# Mutating a nanobody against chloroplastic thioredoxin-like protein CITRX

The target is chloroplastic thioredoxin-like protein CITRX from Poaceae: MRSRRRPAVRRNAAETYVPGSGKYIAPDYLVKKVSARELEELVRGERKVPLIVDFYATWCGPCVLMAQDVETLAVEYEDSALFVKVDTDEEYEFARDMQVRGLPTLYFFSPDQGKDAVRTEGLIPIEMVRNIIENEL

The starting nanobody, numbered sequentially along its chain, is: QVQLVESGGGLVQAGGSLRLSCAASGSTDDIYVSGWYRQAPGKERELVAAILPNFGVTYYADSVKGRFTISRDNAKNTVYLQMNSLKPEDTAVYYCAARSLGARSSYWGQGTQVTVSS

Computed backbone of the complex, before any changes:
Amino acid sequence: MRSRRRPAVRRNAAETYVPGSGKYIAPDYLVKKVSARELEELVRGERKVPLIVDFYATWCGPCVLMAQDVETLAVEYEDSALFVKVDTDEEYEFARDMQVRGLPTLYFFSPDQGKDAVRTEGLIPIEMVRNIIENEL
Amino acid sequence: QVQLVESGGGLVQAGGSLRLSCAASGSTDDIYVSGWYRQAPGKERELVAAILPNFGVTYYADSVKGRFTISRDNAKNTVYLQMNSLKPEDTAVYYCAARSLGARSSYWGQGTQVTVSS
């Protein structure tokens, strides 16, 4: 169950306030950039929580907006979901193999390895991401 | 270091079915994606279907979605393409392909002819 907290003192200009957490967070605070190999290890490994992957590029405007929402969710779900990101320019062939055609693309992996991944393309509302995490994994 | 061998091609009437097989041998542990491409005379090679079994991901070209199914039998190191409701425009040489994550190499089979008569 989520709890709401009052805003923390702002620490620097690059930080974003996360209303549900009561915290200001830096870019890349909880959502780490991973390689294709690191992602495969995470997907194949034993997890008790969902894994959410943000495929992005640094030149992609909508990706910046999605990444802000993904960091917010990473704080909100800190103990109940794992969030990582993949730079599609650094992992071009892997992104193409994963059929990442438009950006941002989110992939959602259940802790149950028998379930198929869920995929979304394009900037989507943060509430849609919550709904997928809560109801489809 | 990986060899891919296709089988199952042939001549079939429109509306019929074929199942293509792609058996992989050699250093197969690093293969993370397998797929089927096709090339009709005078056309560019196109991706038909792909499977990334360790990610639970499949892909189908729009032209075959709902008619073709890709699957993998890990025990046999074999990838299948079940082709149903075949049309003359599906006539092509079908190639199995695979890619390894660590080696950055693409591997290709020799191709198998599929001919769909009207």
């Amino acid at each position: 169950m989520r709890s709401r907290r009052r805003p923390a003192v702002r620490r620097n200009a690059a930080e974003t306030y996360v209303p549900g957490s009561g915290k200001y967070i830096a870019p890349d605070y909880l959502v780490k950039k991973v390689s294709a190999r690191e992602l495969e290890e995470l997907v194949r490994g034993e997890r008790k929580v969902p894994l959410i992957v943000d495929f992005y590029a640094t030149w992609c405007g909508p990706c910046v907006l999605m990444a802000q929402d993904v960091e917010t969710l990473a704080v909100e779900y800190e103990d109940s979901a794992l969030f990582v990101k993949v730079d599609t320019d650094e992992e071009y062939e892997f992104a193409r193999d994963m059929q990442v055609r438009g950006l941002p693309t989110l992939y959602f992996f259940s802790p149950d390895q028998g379930k198929d991944a869920v995929r979304t393309e394009g900037l989507i509302p943060i509430e849609m991401v919550r709904n997928i995490i809560e109801n489809e994994l | 270091q990986v060899q891919l061998v296709e089988s199952g091609g042939g001549l079939v009437q429109a509306g019929g079915s074929l199942r293509l097989s792609c058996a992989a041998s050699g250093s197969t542990d690093d293969i993370y994606v397998s797929g089927w491409y096709r090339q009709a005379p005078g056309k560019e090679r196109e991706l038909v279907a792909a499977i990334l079994p360790n990610f639970g991901v499949t892909y189908y070209a729009d032209s075959v979605k709902g008619r073709f199914t890709i699957s993998r039998d890990n025990a046999k190191n074999t990838v299948y393409l079940q082709m149903n409701s075949l049309k003359p425009e599906d006539t092509a040489v079908y190639y199995c392909a695979a890619r390894s994550l660590g080696a950055r190499s693409s591997y290709w089979g020799q191709g198998t002819q599929v001919t769909v008569s009207s």

All structures and binding outcomes here are computational predictions, and none comes from an experiment.

## V57→K

Binder V57, in CDR2, rests against target Y107. What happens if it becomes lysine?

Predicted affinity falls sharply, so the starting design stays. The mutant has no reliable modelled pose, possibly because a long, charged side chain suits this nonpolar contact poorly.

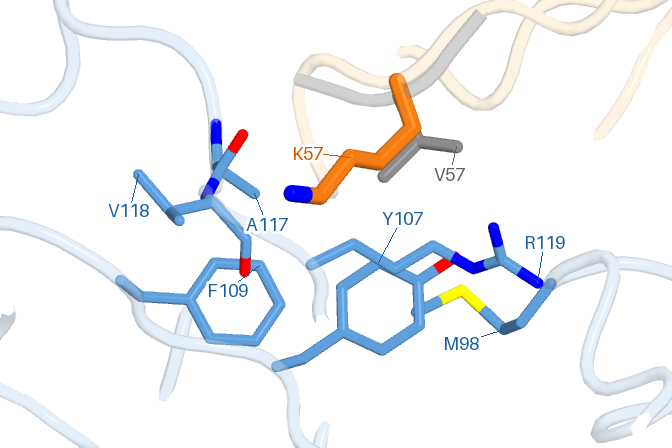
V57→K is overlaid on the earlier pose, with the old side chain gray, the new one orange and target residues, including M98, Y107 and F109, blue. The close-ups each come from a single predicted structure, whose polar contacts are dashed; a bond that most other predictions lack is treated as absent in the text.

## V33→A

In CDR1, binder V33 touches target D97. How does alanine fare there?

The mutation is predicted to strengthen binding and is kept. A33 still touches D97, while binder D30 gains a salt bridge with target R37 and binder R99 settles against target E93. The smaller side chain may let the neighboring loops sit more closely.

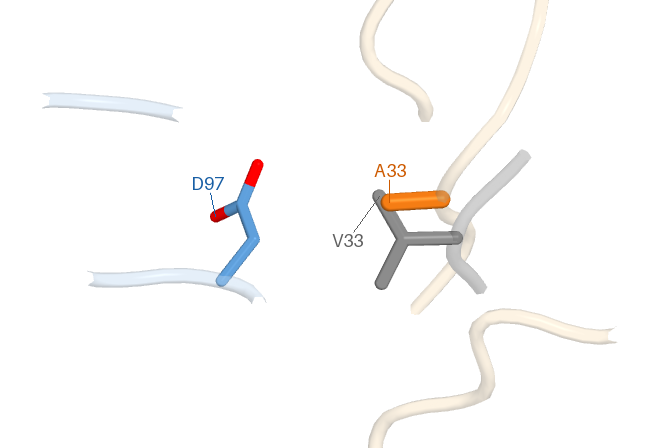
V33→A is shown beside target D97.

## R99→N

Binder R99, in CDR3, lies against target E93 and D97 and forms salt bridges with both. What does asparagine do in its place?

It is computed to be highly unfavorable, and R99 stays. No dependable pose emerges. Asparagine is short and neutral, so it probably cannot replace arginine's pairing with these acidic residues.

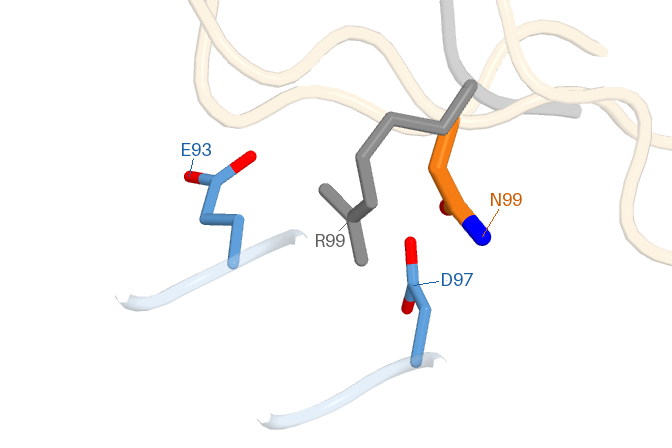
R99→N is shown with target E93 and D97.

## N54→D

Binder N54, in CDR2, hydrogen-bonds to target E40 and touches both E40 and R44. What follows from giving it a negative charge?

The mutation is predicted to weaken binding and is dropped. D54 forms a salt bridge with R44 but also sits near the negative E40, and that repulsion likely outweighs the gain.

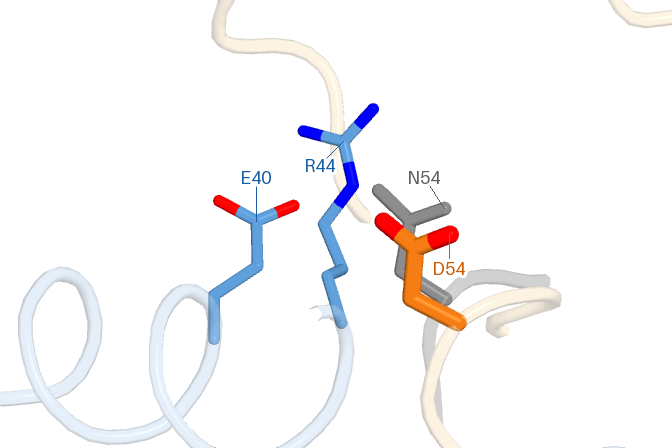
N54→D appears with target E40 and R44.

## V57→A

In the best design so far, binder V57 contacts target M98 and Y107. How does trimming it to alanine affect the complex?

This is predicted to destabilize the complex greatly, so valine remains. A57 makes no lasting contact with the target. Together with the lysine result, this suggests the position needs a nonpolar side chain large enough to reach the surface.

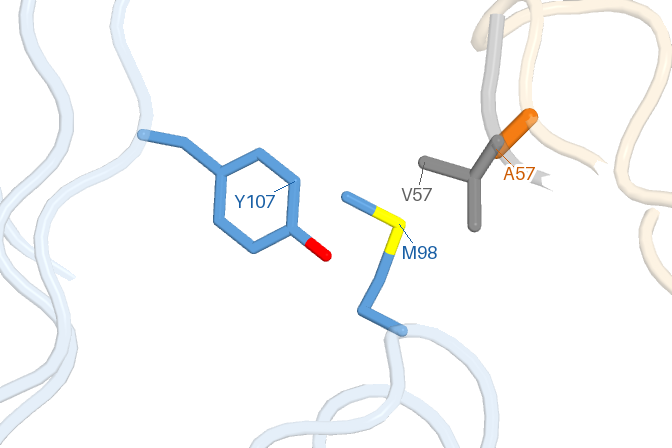
V57→A is drawn with target M98 and Y107.

## N54→S/S100→A

Binder N54 touches target E40 and R44 and hydrogen-bonds to E40, whereas S100 in CDR3 has no persistent target contact. What comes of shrinking both?

Predicted affinity rises, and both mutations join V33→A. S54 preserves the hydrogen bond and both contacts, and A100 also lacks a stable partner. The contacts do not explain the gain, and neither mutation can be credited alone.

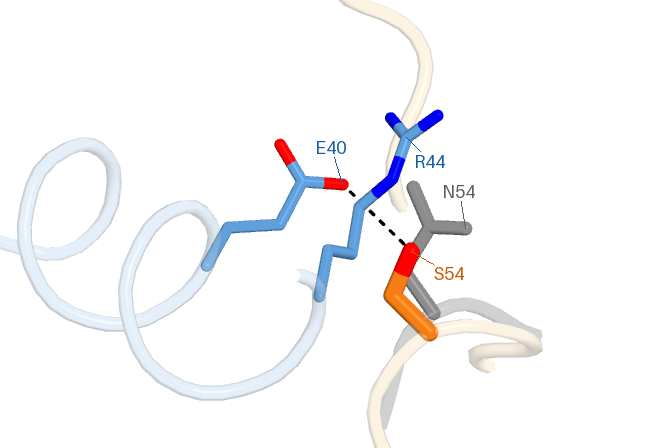
N54→S is shown near target E40 and R44.

## L52→V

Binder L52, in CDR2, sits against target D97 and M98. How does the shorter valine compare?

It is predicted to improve binding and is carried forward. V52 touches the same residues, so the contacts offer no clear reason, though a compact branched side chain may fit more easily.

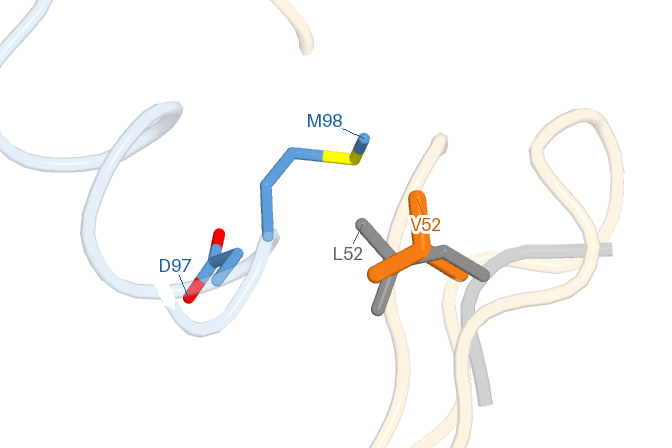
L52→V appears beside target D97 and M98.

## A33→L

Binder A33 contacts target D97. What is the effect of enlarging it to leucine?

The mutation is predicted to impair binding severely, and alanine stays. The mutant cannot be placed on the target with confidence. Leucine's shape may be awkward beside D97, though no modelled contacts confirm this.

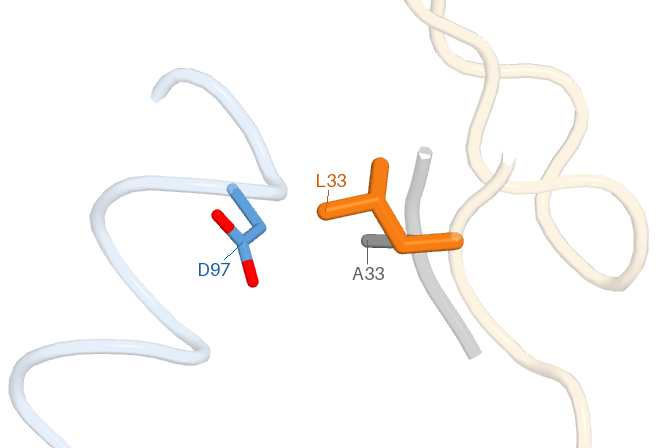
A33→L is drawn next to target D97.

## F55→L

Binder F55, in CDR2, nestles among target L39, E40, V43, F94, M98 and F109. What happens when leucine replaces the ring?

Predicted affinity drops steeply, so F55 is retained. L55 no longer reaches L39 or F109. Binder Y32 trades target D97 for E40, binder D30 loses its salt bridge to target R37, and binder Y59 gains contact and a hydrogen bond with target R101. Leucine seems to underfill this largely hydrophobic site and let the nanobody shift.

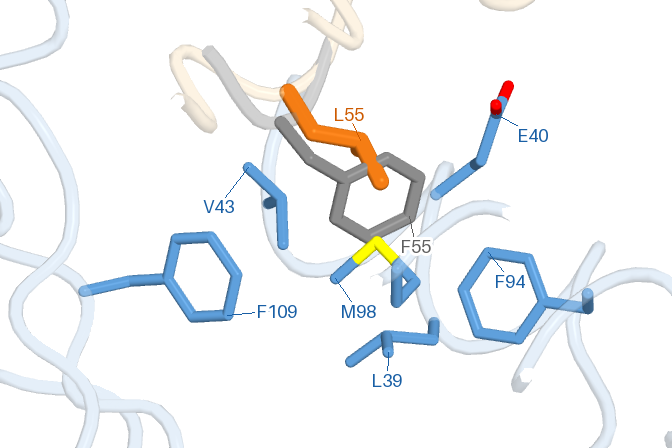
F55→L is shown among target L39, E40, V43, F94, M98 and F109.

## V52→A/S54→G

Binder V52 touches target D97 and M98, while binder S54 hydrogen-bonds to target E40 and lies against E40 and R44. How does a mutant with both pared down fare?

The pair is computed to be strongly unfavorable and is discarded. A52 holds no steady contact, and G54 only grazes target V43. Lost packing and the lost hydrogen bond are plausible causes, but their shares cannot be separated.

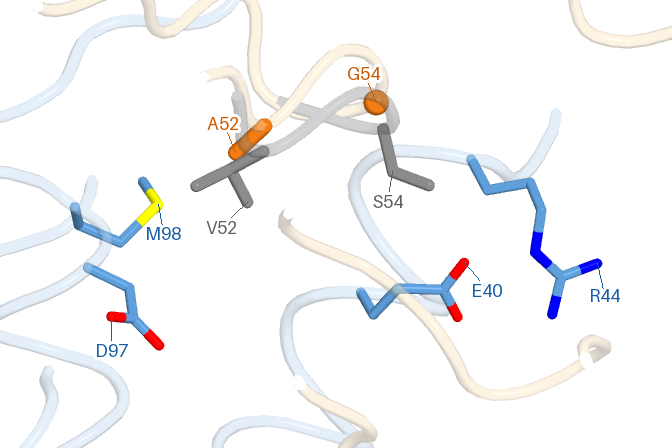
V52→A/S54→G is shown with target E40, R44, D97 and M98.

## Y32→V/R99→N

Binder Y32, in CDR1, contacts target F94 and D97 and hydrogen-bonds to D97. Binder R99 touches target E93 and D97, with a salt bridge to the latter. What does replacing both do?

It is predicted to weaken binding greatly, and neither mutation is kept. No trustworthy pose results, perhaps because D97 loses both polar partners. R99→N is already very unfavorable alone, so the cost of Y32→V remains unknown.

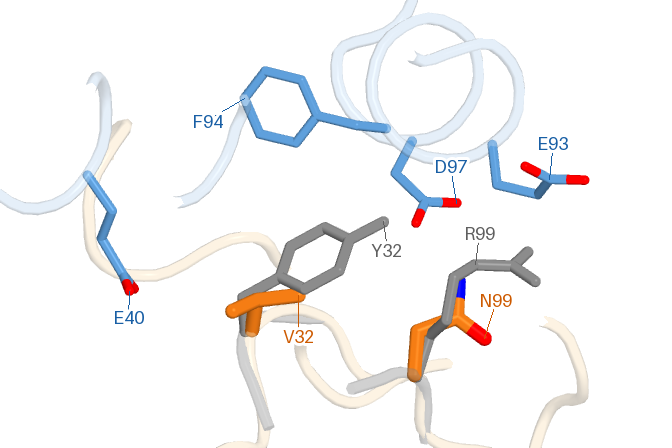
Y32→V/R99→N is overlaid on the earlier pose with target E40, E93, F94 and D97.

## L101→D

Binder L101, in CDR3, leans on target A36 and R37. How does aspartate do beside that arginine?

Predicted affinity falls a long way, so leucine stays. D101 does form a salt bridge with R37, and binder A103 picks up target F94. However, leucine's packing is gone, and binder A33 and R99 stop packing against target D97, as does binder S54 against target E40. The new charge pair apparently cannot repay the looser fit.

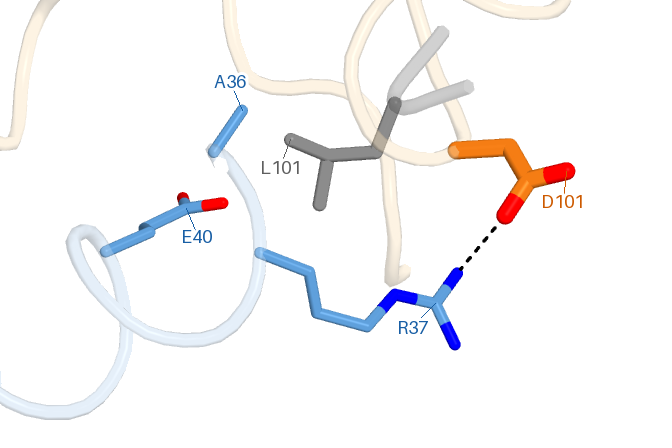
L101→D appears with target A36, R37 and E40.

## F55→Q

Binder F55 contacts target L39, E40, V43, F94, M98 and F109. What if it becomes glutamine?

The mutation is predicted to destabilize the complex severely and is set aside. The model finds no convincing pose. A polar amide probably suits this greasy site poorly, and the leucine result suggests that the ring's size and shape matter too.

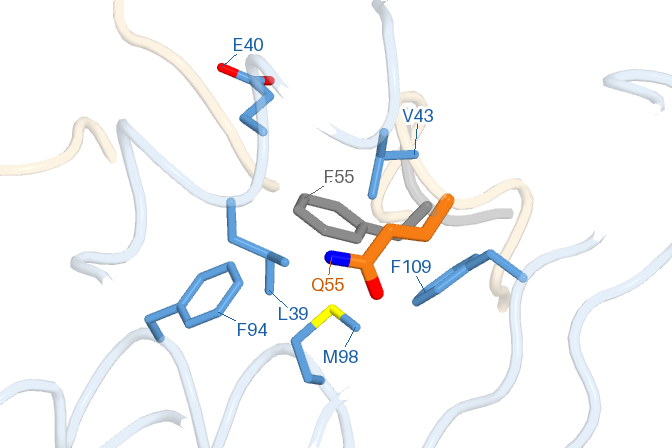
F55→Q is overlaid on the earlier pose among target L39, E40, V43, F94, M98 and F109.

## A33→F/S54→D

Binder A33 touches target D97, and binder S54 contacts target E40 and R44, hydrogen-bonding to E40. What results from adding a ring and an acid?

Together they are predicted to impair binding, and the best design so far stands. F33 still touches D97, while D54 pairs with R44 but lies close to E40's like charge. Binder L101 gains contact with target E40, and binder R99 loses its packing against target E93. Repulsion may contribute again, though it is not isolated here. The loss is milder than with A33→L, so bulk alone cannot explain position 33.

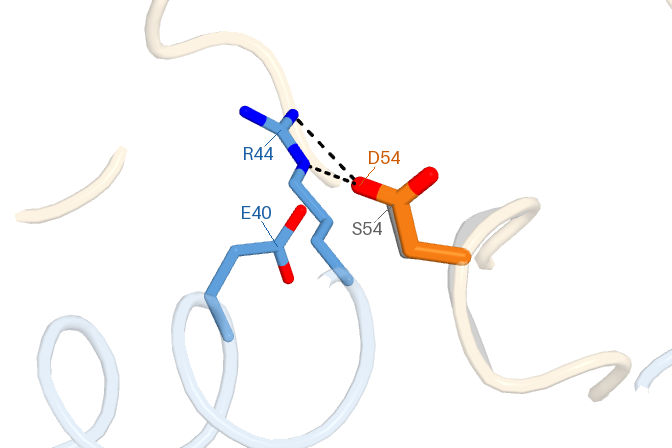
S54→D is drawn with target E40 and R44.

## R104→Y

Binder R104, in CDR3, only brushes target E93. What does tyrosine bring?

The mutation is computed to be unfavorable, and arginine remains. Y104 hydrogen-bonds to target E91 and rests against E93 and F94, so the contacts do not explain the loss. Removing a positive charge near acidic residues may be the cost.

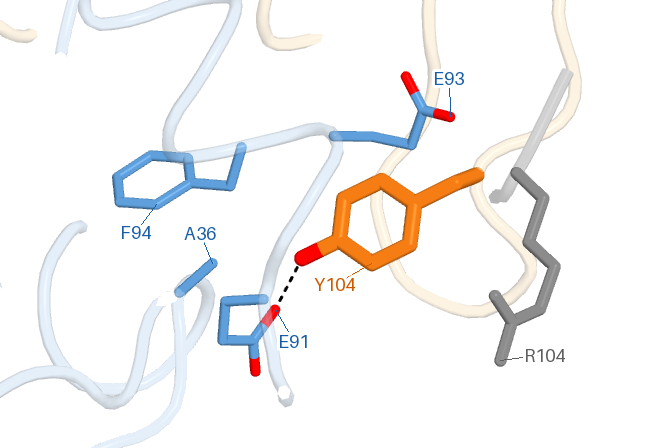
R104→Y is shown with target A36, E91, E93 and F94.

## V33→A/L52→V/N54→S/S100→A

The best design overall carries these mutations and is predicted to bind far more strongly than the start, with a confidently modelled interface.

Its sequence is: QVQLVESGGGLVQAGGSLRLSCAASGSTDDIYASGWYRQAPGKERELVAAIVPSFGVTYYADSVKGRFTISRDNAKNTVYLQMNSLKPEDTAVYYCAARALGARSSYWGQGTQVTVSS

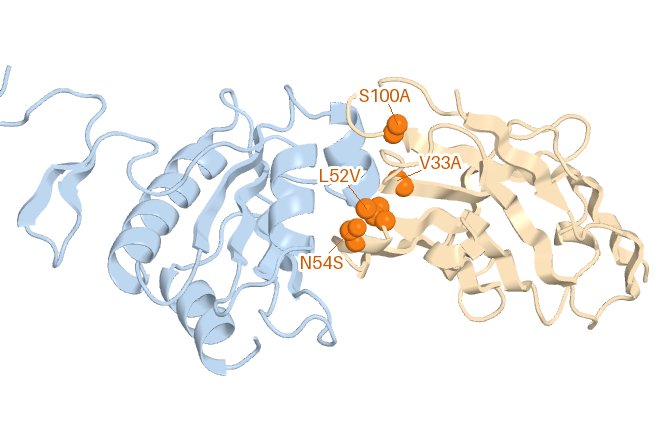
The final complex shows the target in pale blue and the binder in pale orange, with side chains that differ from the start as orange spheres.

## What CITRX wants from a binder

The predictions favor a hydrophobic center in CDR2. Binder F55 fills the site lined by target L39, V43, F94, M98 and F109, flanked by valines at 52 and 57 that meet target M98. In CDR3, nonpolar L101 covers target A36 and R37.

Polar contacts surround this center. Target D97 takes a salt bridge from binder R99 and a hydrogen bond from binder Y32. Binder D30 pairs with target R37, and a neutral hydrogen-bonding residue at binder position 54, such as serine, suits target E40. Alanine is the favored choice among those tried at binder position 33.

The predictions argue against replacing the binder's F55 ring, shrinking or charging V57, paring down 52 and 54 together, or giving up arginine at 99 or 104. They also disfavor aspartate at 54 or 101, where predicted affinity falls despite a new salt bridge.